# A nanobody against a bacterial anti-sigma factor antagonist

Target sequence: MSLQITSSQSDAGVMIKLTGTVDTKTAPDLLLKLTELDLPSLSELKVDMHEMTFMSSAGLRALLFAKQKMDQNSTLIVYGACDGVVDTIKKTGLTQAIVISEE

Starting nanobody (both chains are numbered sequentially): EVQLVESGGGLVQAGGSLRLSCVASGIISDIVIYAWYRQPPGNERDWVATIFGSLQFYADSVKGRFTVSRDNAKNTLYLQMNSLEPEDTATYYCWDSLRDIWGQGTLVTVSS

Computed backbone of the complex, before any changes:
């Protein structure tokens, strides 16, 4: 299982792109990448999941950790999340922390 | 093996308050998603509140009236319910997302 993480600066903030799998073995890599960002200063963090094959609850917890460090008026947006991730976010009320894009 | 036990339910008049407890037999943690759900009589289980670290989220129907909290030293999650309404009548369950386990539930009945 592998995970590739790339980041880029955008006008609105930072975008990170996830390729592969986020599970118990790779979630620490995602968390480390997120903590390298200046999270309190971001107005927006975009997470592109179009090339992800799977994300476990450990991955979702890493995203929540990042949101916790961001300003309360900032936005964490996920793109291309698979149905399982979307369903979990919706059923746990996490749409209040993580915006799901239809893109 | 970890178990969750809810308590604090009972009969209360509308406008009243109750505090529910969910005691875990194991360690609870800031990096785990915990949630409260409720099941009204004859209905599906509905999401009520979620806690993760310093983040708390609430269903629109309870926002402003309910508060979720966690005491890691006591391995306990709480749901403070104020300004209770008859529509809040339900069996309340806590949920541990890491272990995917539920408590047995505690019944809350709100009378007018």
């Amino acid at each position: 299982m592998s995970l590739q993480i790339t980041s880029s600066q955008s006008d609105a903030g930072v975008m990170i792109k996830l390729t592969g799998t986020v599970d118990t073995k790779t979630a620490p890599d995602l968390l480390l990448k997120l903590t390298e960002l200046d999270l309190p200063s971001l107005s927006e963090l975009k997470v592109d999941m179009h090339e992800m094959t799977f994300m476990s609850s450990a991955g979702l917890r890493a995203l929540l950790f990042a949101k916790q460090k961001m300003d309360q008026n900032s936005t964490l947006i996920v793109y291309g999340a698979c149905d399982g991730v979307v369903d979990t976010i919706k059923k746990t009320g996490l749409t209040q922390a993580i915006v799901i894009s239809e893109e | 093996e970890v178990q969750l036990v809810e308590s604090g339910g009972g009969l209360v008049q509308a406008g009243g308050s109750l505090r529910l407890s969910c005691v875990a037999s194991g360690i609870i943690s800031d990096i785990v998603i915990y949630a409260w759900y409720r099941q009204p009589p004859g209905n599906e289980r509905d999401w009520v509140a979620t806690i993760f670290g310093s983040l708390q989220f609430y269903a629109d129907s309870v926002k402003g009236r309910f508060t979720v909290s966690r005491d890691n030293a006591k391995n306990t999650l709480y749901l403070q319910m104020n300004s209770l309404e008859p529509e809040d009548t339900a069996t309340y369950y806590c949920w541990d997302s890491l272990r995917d386990i539920w408590g047995q539930g505690t019944l809350v009945t709100v009378s007018s």

All structures and binding changes here are computed predictions, not measurements.

## The loops around target R61 and Q68

Binder S54 hydrogen-bonds to target Q68 through backbone and side chain, while binder S97 has no steady contact. With S54K and S97Q, would the complex be more or less stable?

Prediction: More stable, so both mutations enter the best design so far. K54 keeps the backbone bond and lies against Q68, and Q97 grazes target S57 and R61. Either could be responsible.

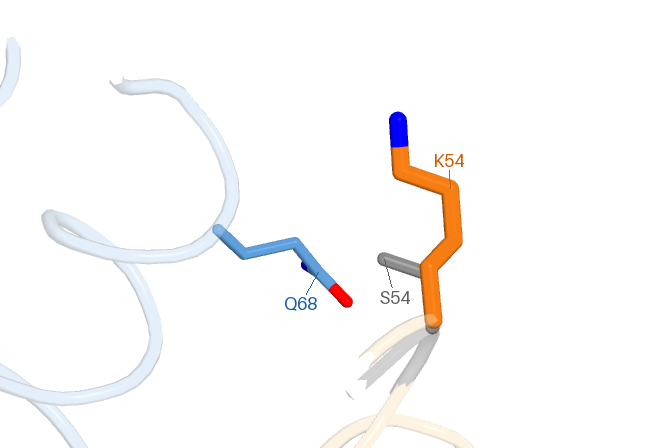
S54K beside target Q68, with the old side chain gray, the new one orange and the target blue. In every panel, a dashed line is a polar contact in that particular model; the text counts only contacts that most of the models share.

Binder F52 rests on target R61 and L64, and binder L98 skims R61. Do F52S and L98M impair binding?

Prediction: Yes, severely. M98 reaches target S57, but S52 hardly meets R61 and leaves L64. Serine is probably too small and polar to cover this patch.

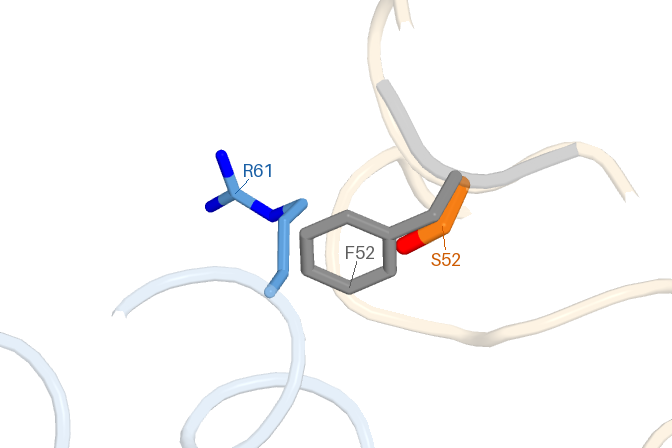
F52S near target R61, with the old binder laid onto the new pose.

Binder V32 grazes target R61, and binder Y58 bonds through its backbone to target Q96. If we make V32D and Y58F, do we lose affinity?

Prediction: No, it stays about level, and neither mutation is kept. F58 preserves the backbone bond. D32 forms a salt bridge with R61, perhaps only repaying the cost of shedding water.

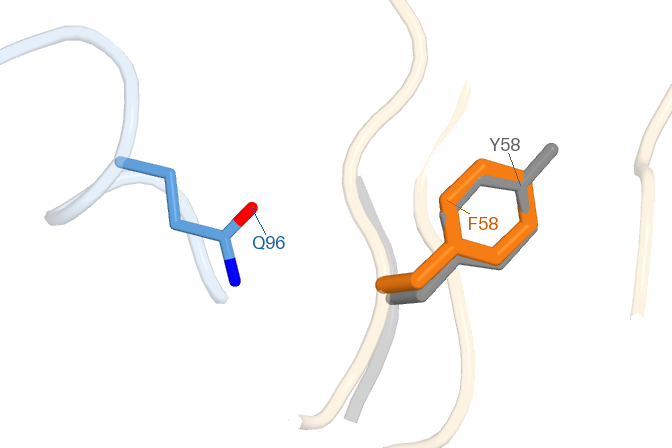
Y58F beside target Q96.

Binder L55 touches target Q68, and binder F57 lies across target L94, Q96 and A97. Does the L55I, F57Y variant retain less affinity than the best design so far?

Prediction: Yes, it retains less. Both new residues keep the same partners, and binder I31 gains target F65, so the contacts do not explain the drop.

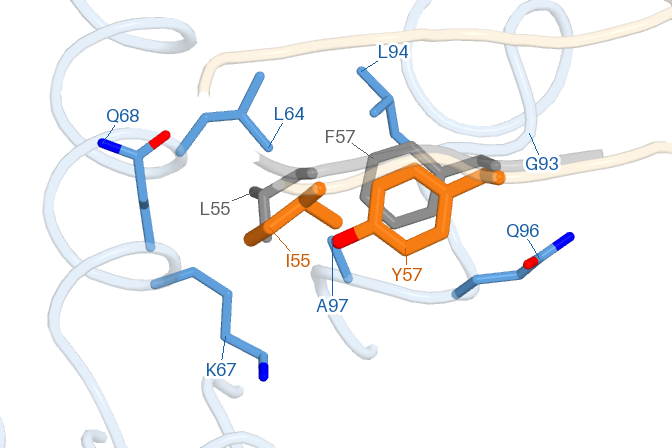
F57Y and L55I among target Q68, L94, Q96 and A97.

Binder I33 sits against target R61 and L64, Y58 bonds to target Q96, and L98 brushes R61. Do I33P, Y58L and L98R cost us any binding?

Prediction: Yes, some is lost. P33 and L58 keep those contacts and R98 meets R61, but binder F52 loses R61 and F57 loses target L94. Proline may distort the loop, or the two arginines may repel.

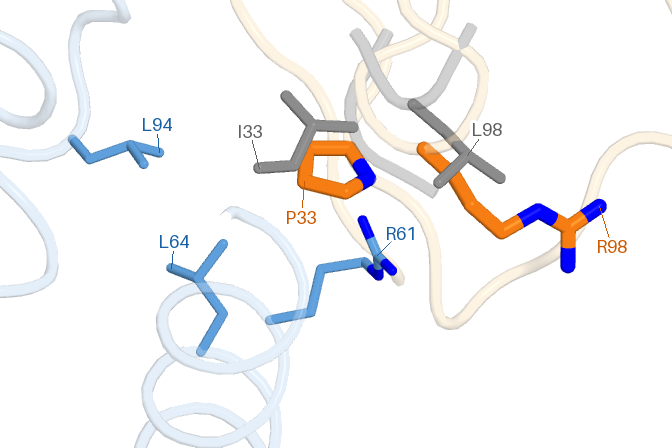
I33P and L98R near target R61, L64 and L94.

## CDR2 and the target's T92 to A97 stretch

Binder I31 grazes target R61, T50 hydrogen-bonds to the backbone of target T92, and F57 covers target L94, Q96 and A97. Are I31W, T50H and F57Y together favourable or unfavourable?

Prediction: Strongly unfavourable, with no reliable pose. Histidine may be too bulky to make threonine's bond, though all three mutations add size.

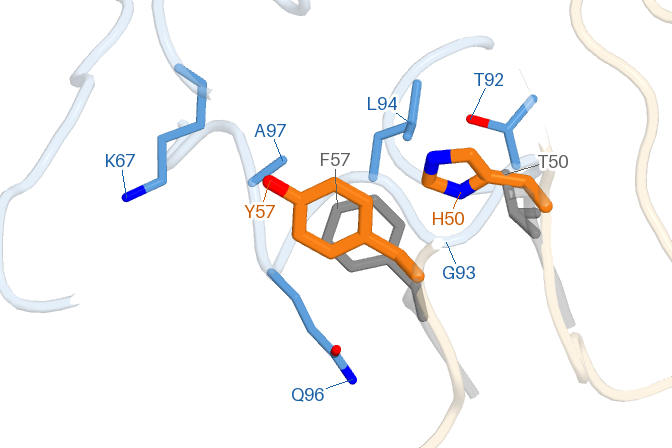
F57Y and T50H near target T92, L94, Q96 and A97.

With T50H, F57L and L98E, which replace the binder's contacts at target T92, the L94 patch and R61 respectively, would the complex be more or less stable?

Prediction: Much less stable, and the binder's placement is uncertain. T50H is again a suspect, but is not tested alone.

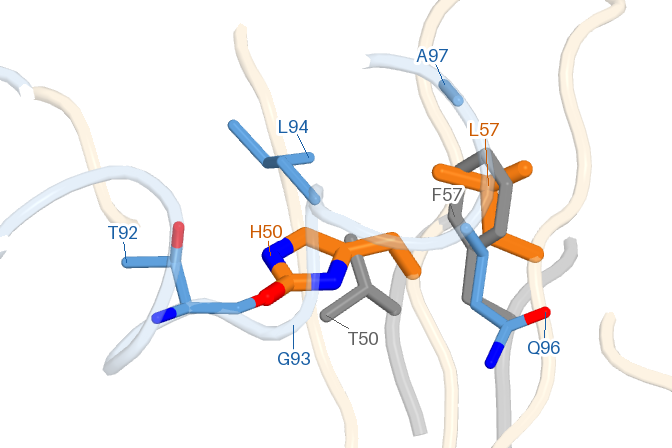
F57L and T50H near target T92, L94, Q96 and A97.

Binder T50 bonds to target T92, F52 covers target R61 and L64, and L55 meets target Q68. Do T50L, F52V and L55W impair binding?

Prediction: Yes, greatly, and no convincing complex emerges. Leucine lacks threonine's hydroxyl, valine offers less surface than phenylalanine, and tryptophan may crowd the helix. Any of these could contribute.

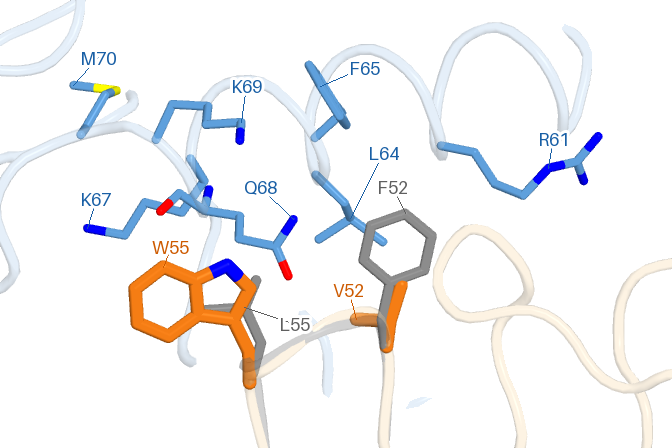
L55W and F52V near target R61, L64 and Q68, with the variant laid onto the earlier design's pose.

Binder F52 lies on target R61 and L64, and binder W95 on target T92. If we make F52W and W95S, do we lose affinity?

Prediction: Yes, it falls sharply, leaving no trustworthy pose. A larger ring may not fit at 52, while serine at 95 probably leaves T92 less covered.

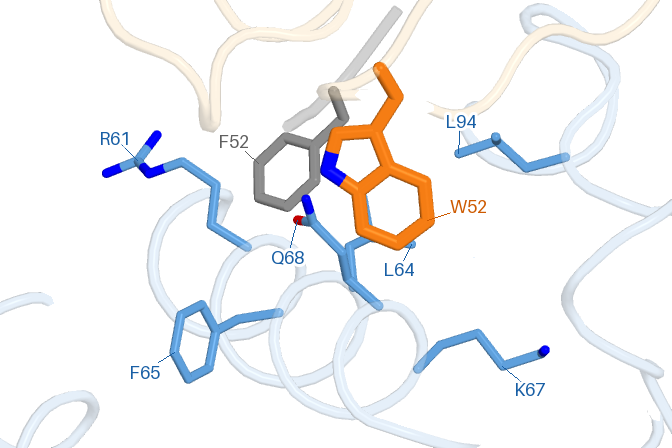
F52W near target R61, L64 and F65.

Binder I31 skims target R61, F57 spans target L94, Q96 and A97, and W95 rests on target T92. Does the I31W, F57T, W95Q variant retain less affinity?

Prediction: Yes, far less. W31 reaches target L31, R61 and F65, and T57 bonds to the backbone of target G93 while touching Q96. Q95, however, has no steady contact, so losing that tryptophan plausibly outweighs the gains.

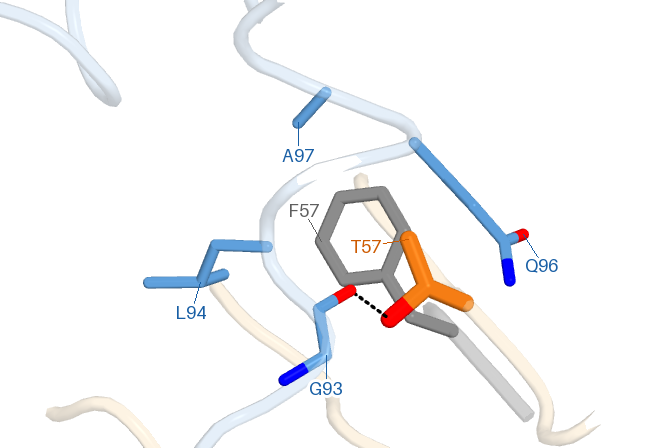
F57T beside target G93, L94, Q96 and A97.

## CDR1 and CDR2 along the target's R61 helix

Binder I33 contacts target R61 and L64, and binder L55 contacts target Q68. Do I33L and L55K cost us any binding?

Prediction: Yes, a great deal, and the model finds no dependable pose. Position 33 may need isoleucine's shape, or K55 may be repelled by nearby target K67.

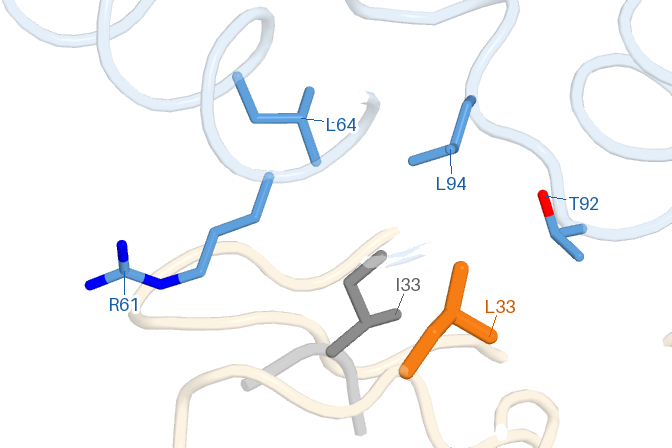
I33L near target R61, L64, T92 and L94.

Binder F52 covers target R61 and L64, and Y58 makes its backbone bond to target Q96. Are F52L and Y58K favourable or unfavourable?

Prediction: Roughly neutral, and neither is kept. L52 holds R61 and K58 keeps the bond, but the pose shifts, with binder I33 trading R61 and L64 for target S57 and T92. Leucine seems to supply enough hydrophobic surface in this arrangement.

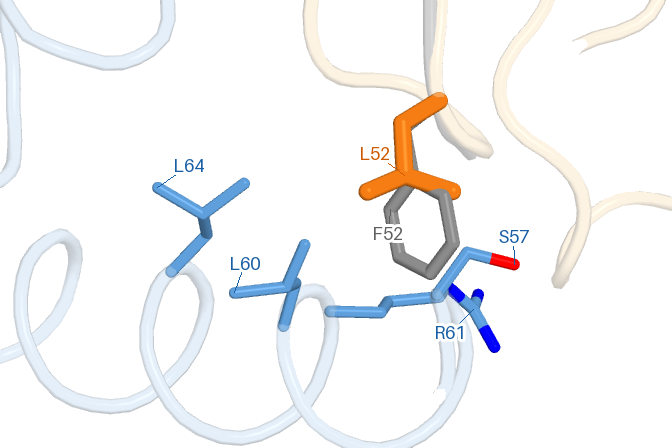
F52L near target S57, L60, R61 and L64, with the old binder laid onto the new pose.

Binder I31 and V32 both graze target R61, and F57 lies on target L94, Q96 and A97. With I31K, V32Y and F57W, would the complex be more or less stable?

Prediction: Less stable, although Y32 settles against R61 and W57 adds target L64. K31 still only brushes R61, whose positive charge may disfavour it, and binder K54 stops resting on target Q68.

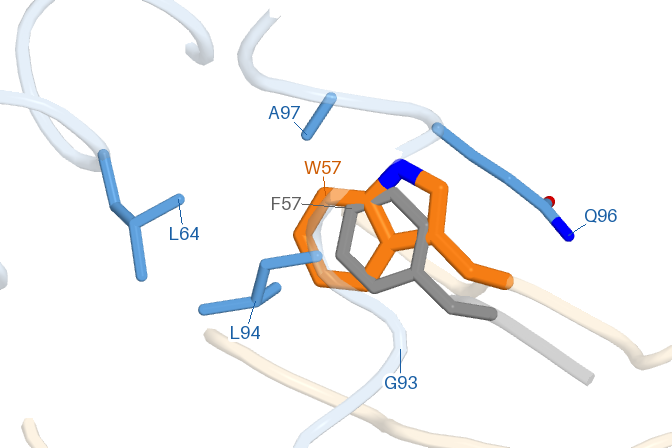
F57W among target L64, L94, Q96 and A97.

Binder I31 makes only slight contact with target R61. Does I31F alone impair binding?

Prediction: No, it improves binding and joins the best design so far. F31 bonds through its backbone to R61 and lies against target F65. Pairing the two aromatic side chains likely buries more hydrophobic surface.

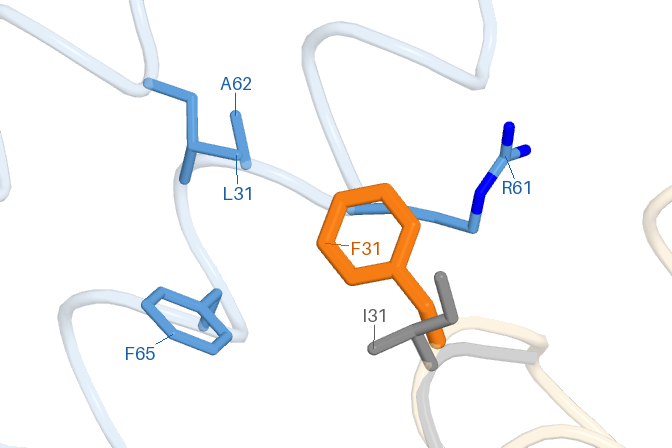
I31F beside target L31, R61, A62 and F65.

Binder F31 now engages target R61 and F65, while F52 covers R61 and target L64. If we make F31L and F52S, do we lose affinity?

Prediction: Yes, heavily, and no pose is credible. Removing both rings probably strips too much cover from the helix, echoing the earlier variant with S52.

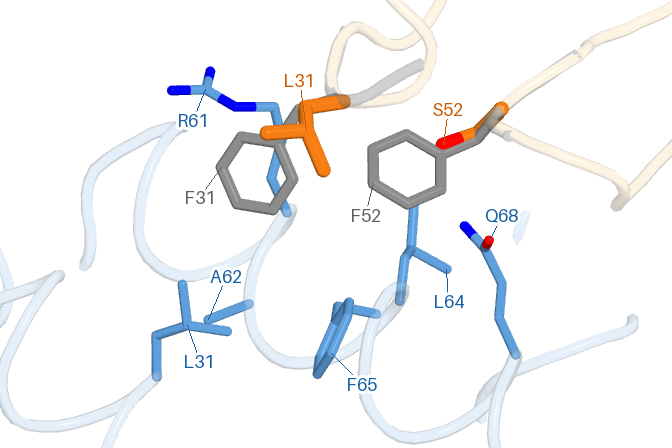
F52S and F31L near target R61, L64 and F65.

## Around target Q96

Binder F57 contacts target L94, Q96 and A97, and F31 contacts target R61 and F65. Does the F31I, F57H variant retain less affinity?

Prediction: Yes, much less. I31 keeps the backbone bond but loses F65, undoing the earlier gain. H57 hydrogen-bonds to Q96 yet leaves L94, perhaps because a polar ring suits that leucine poorly.

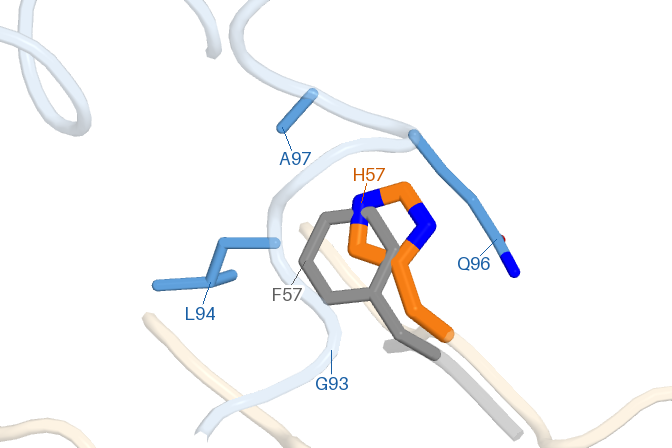
F57H beside target G93, L94, Q96 and A97.

Binder K54 and Y58 make backbone bonds to target Q68 and Q96 respectively, and F57 spans target L94, Q96 and A97. Do K54S, F57A and Y58L cost us any binding?

Prediction: No, binding improves, and all three are kept. Both backbone bonds survive. A57 touches only Q96, but binder I33 and T50 now reach L94, and T50 also presses on target T92. Alanine may let these neighbours move closer, though no mutation is isolated.

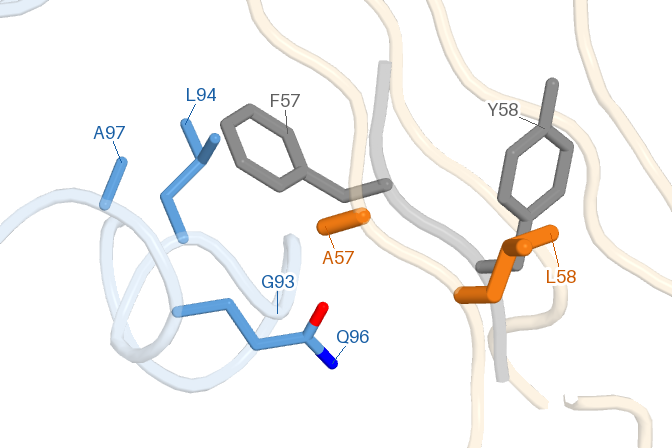
F57A and Y58L near target G93, L94, Q96 and A97.

## What the target wants

This last variant is the best overall, predicted to bind far better than the start and with a confidently modelled interface. It carries I31F, F57A, Y58L and S97Q.

Final nanobody: EVQLVESGGGLVQAGGSLRLSCVASGIISDFVIYAWYRQPPGNERDWVATIFGSLQALADSVKGRFTVSRDNAKNTLYLQMNSLEPEDTATYYCWDQLRDIWGQGTLVTVSS

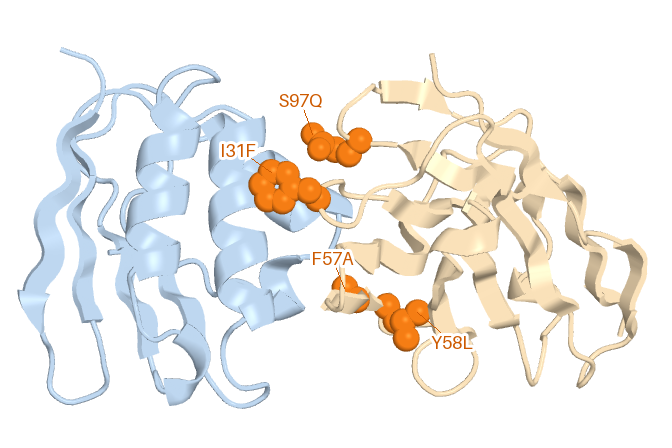
The final complex, with the target pale blue, the binder pale orange and side chains that differ from the start as orange spheres.

The predictions favour hydrophobic cover along the target's R61 to Q68 helix. Binder position 31 does best with phenylalanine against target F65, the only gain traced to a single mutation. They also favour isoleucine at 33, leucine at 55, and phenylalanine at 52, where leucine is tolerated.

Around target K91 to G93, they favour keeping binder T50's hydroxyl and W95's large ring. Binder Y37 and W47, never varied, also hydrogen-bond to the target backbone here. Binder positions 54 and 58 bond through their own backbones and accept different side chains, while 57 can be alanine when neighbours cover target L94.

The predictions argue against serine at binder 52, bulky residues at 50, small or polar replacements at 95, and larger rings at 57, although each was tried only alongside other mutations. Extra contacts, even a salt bridge, do not guarantee better predicted binding.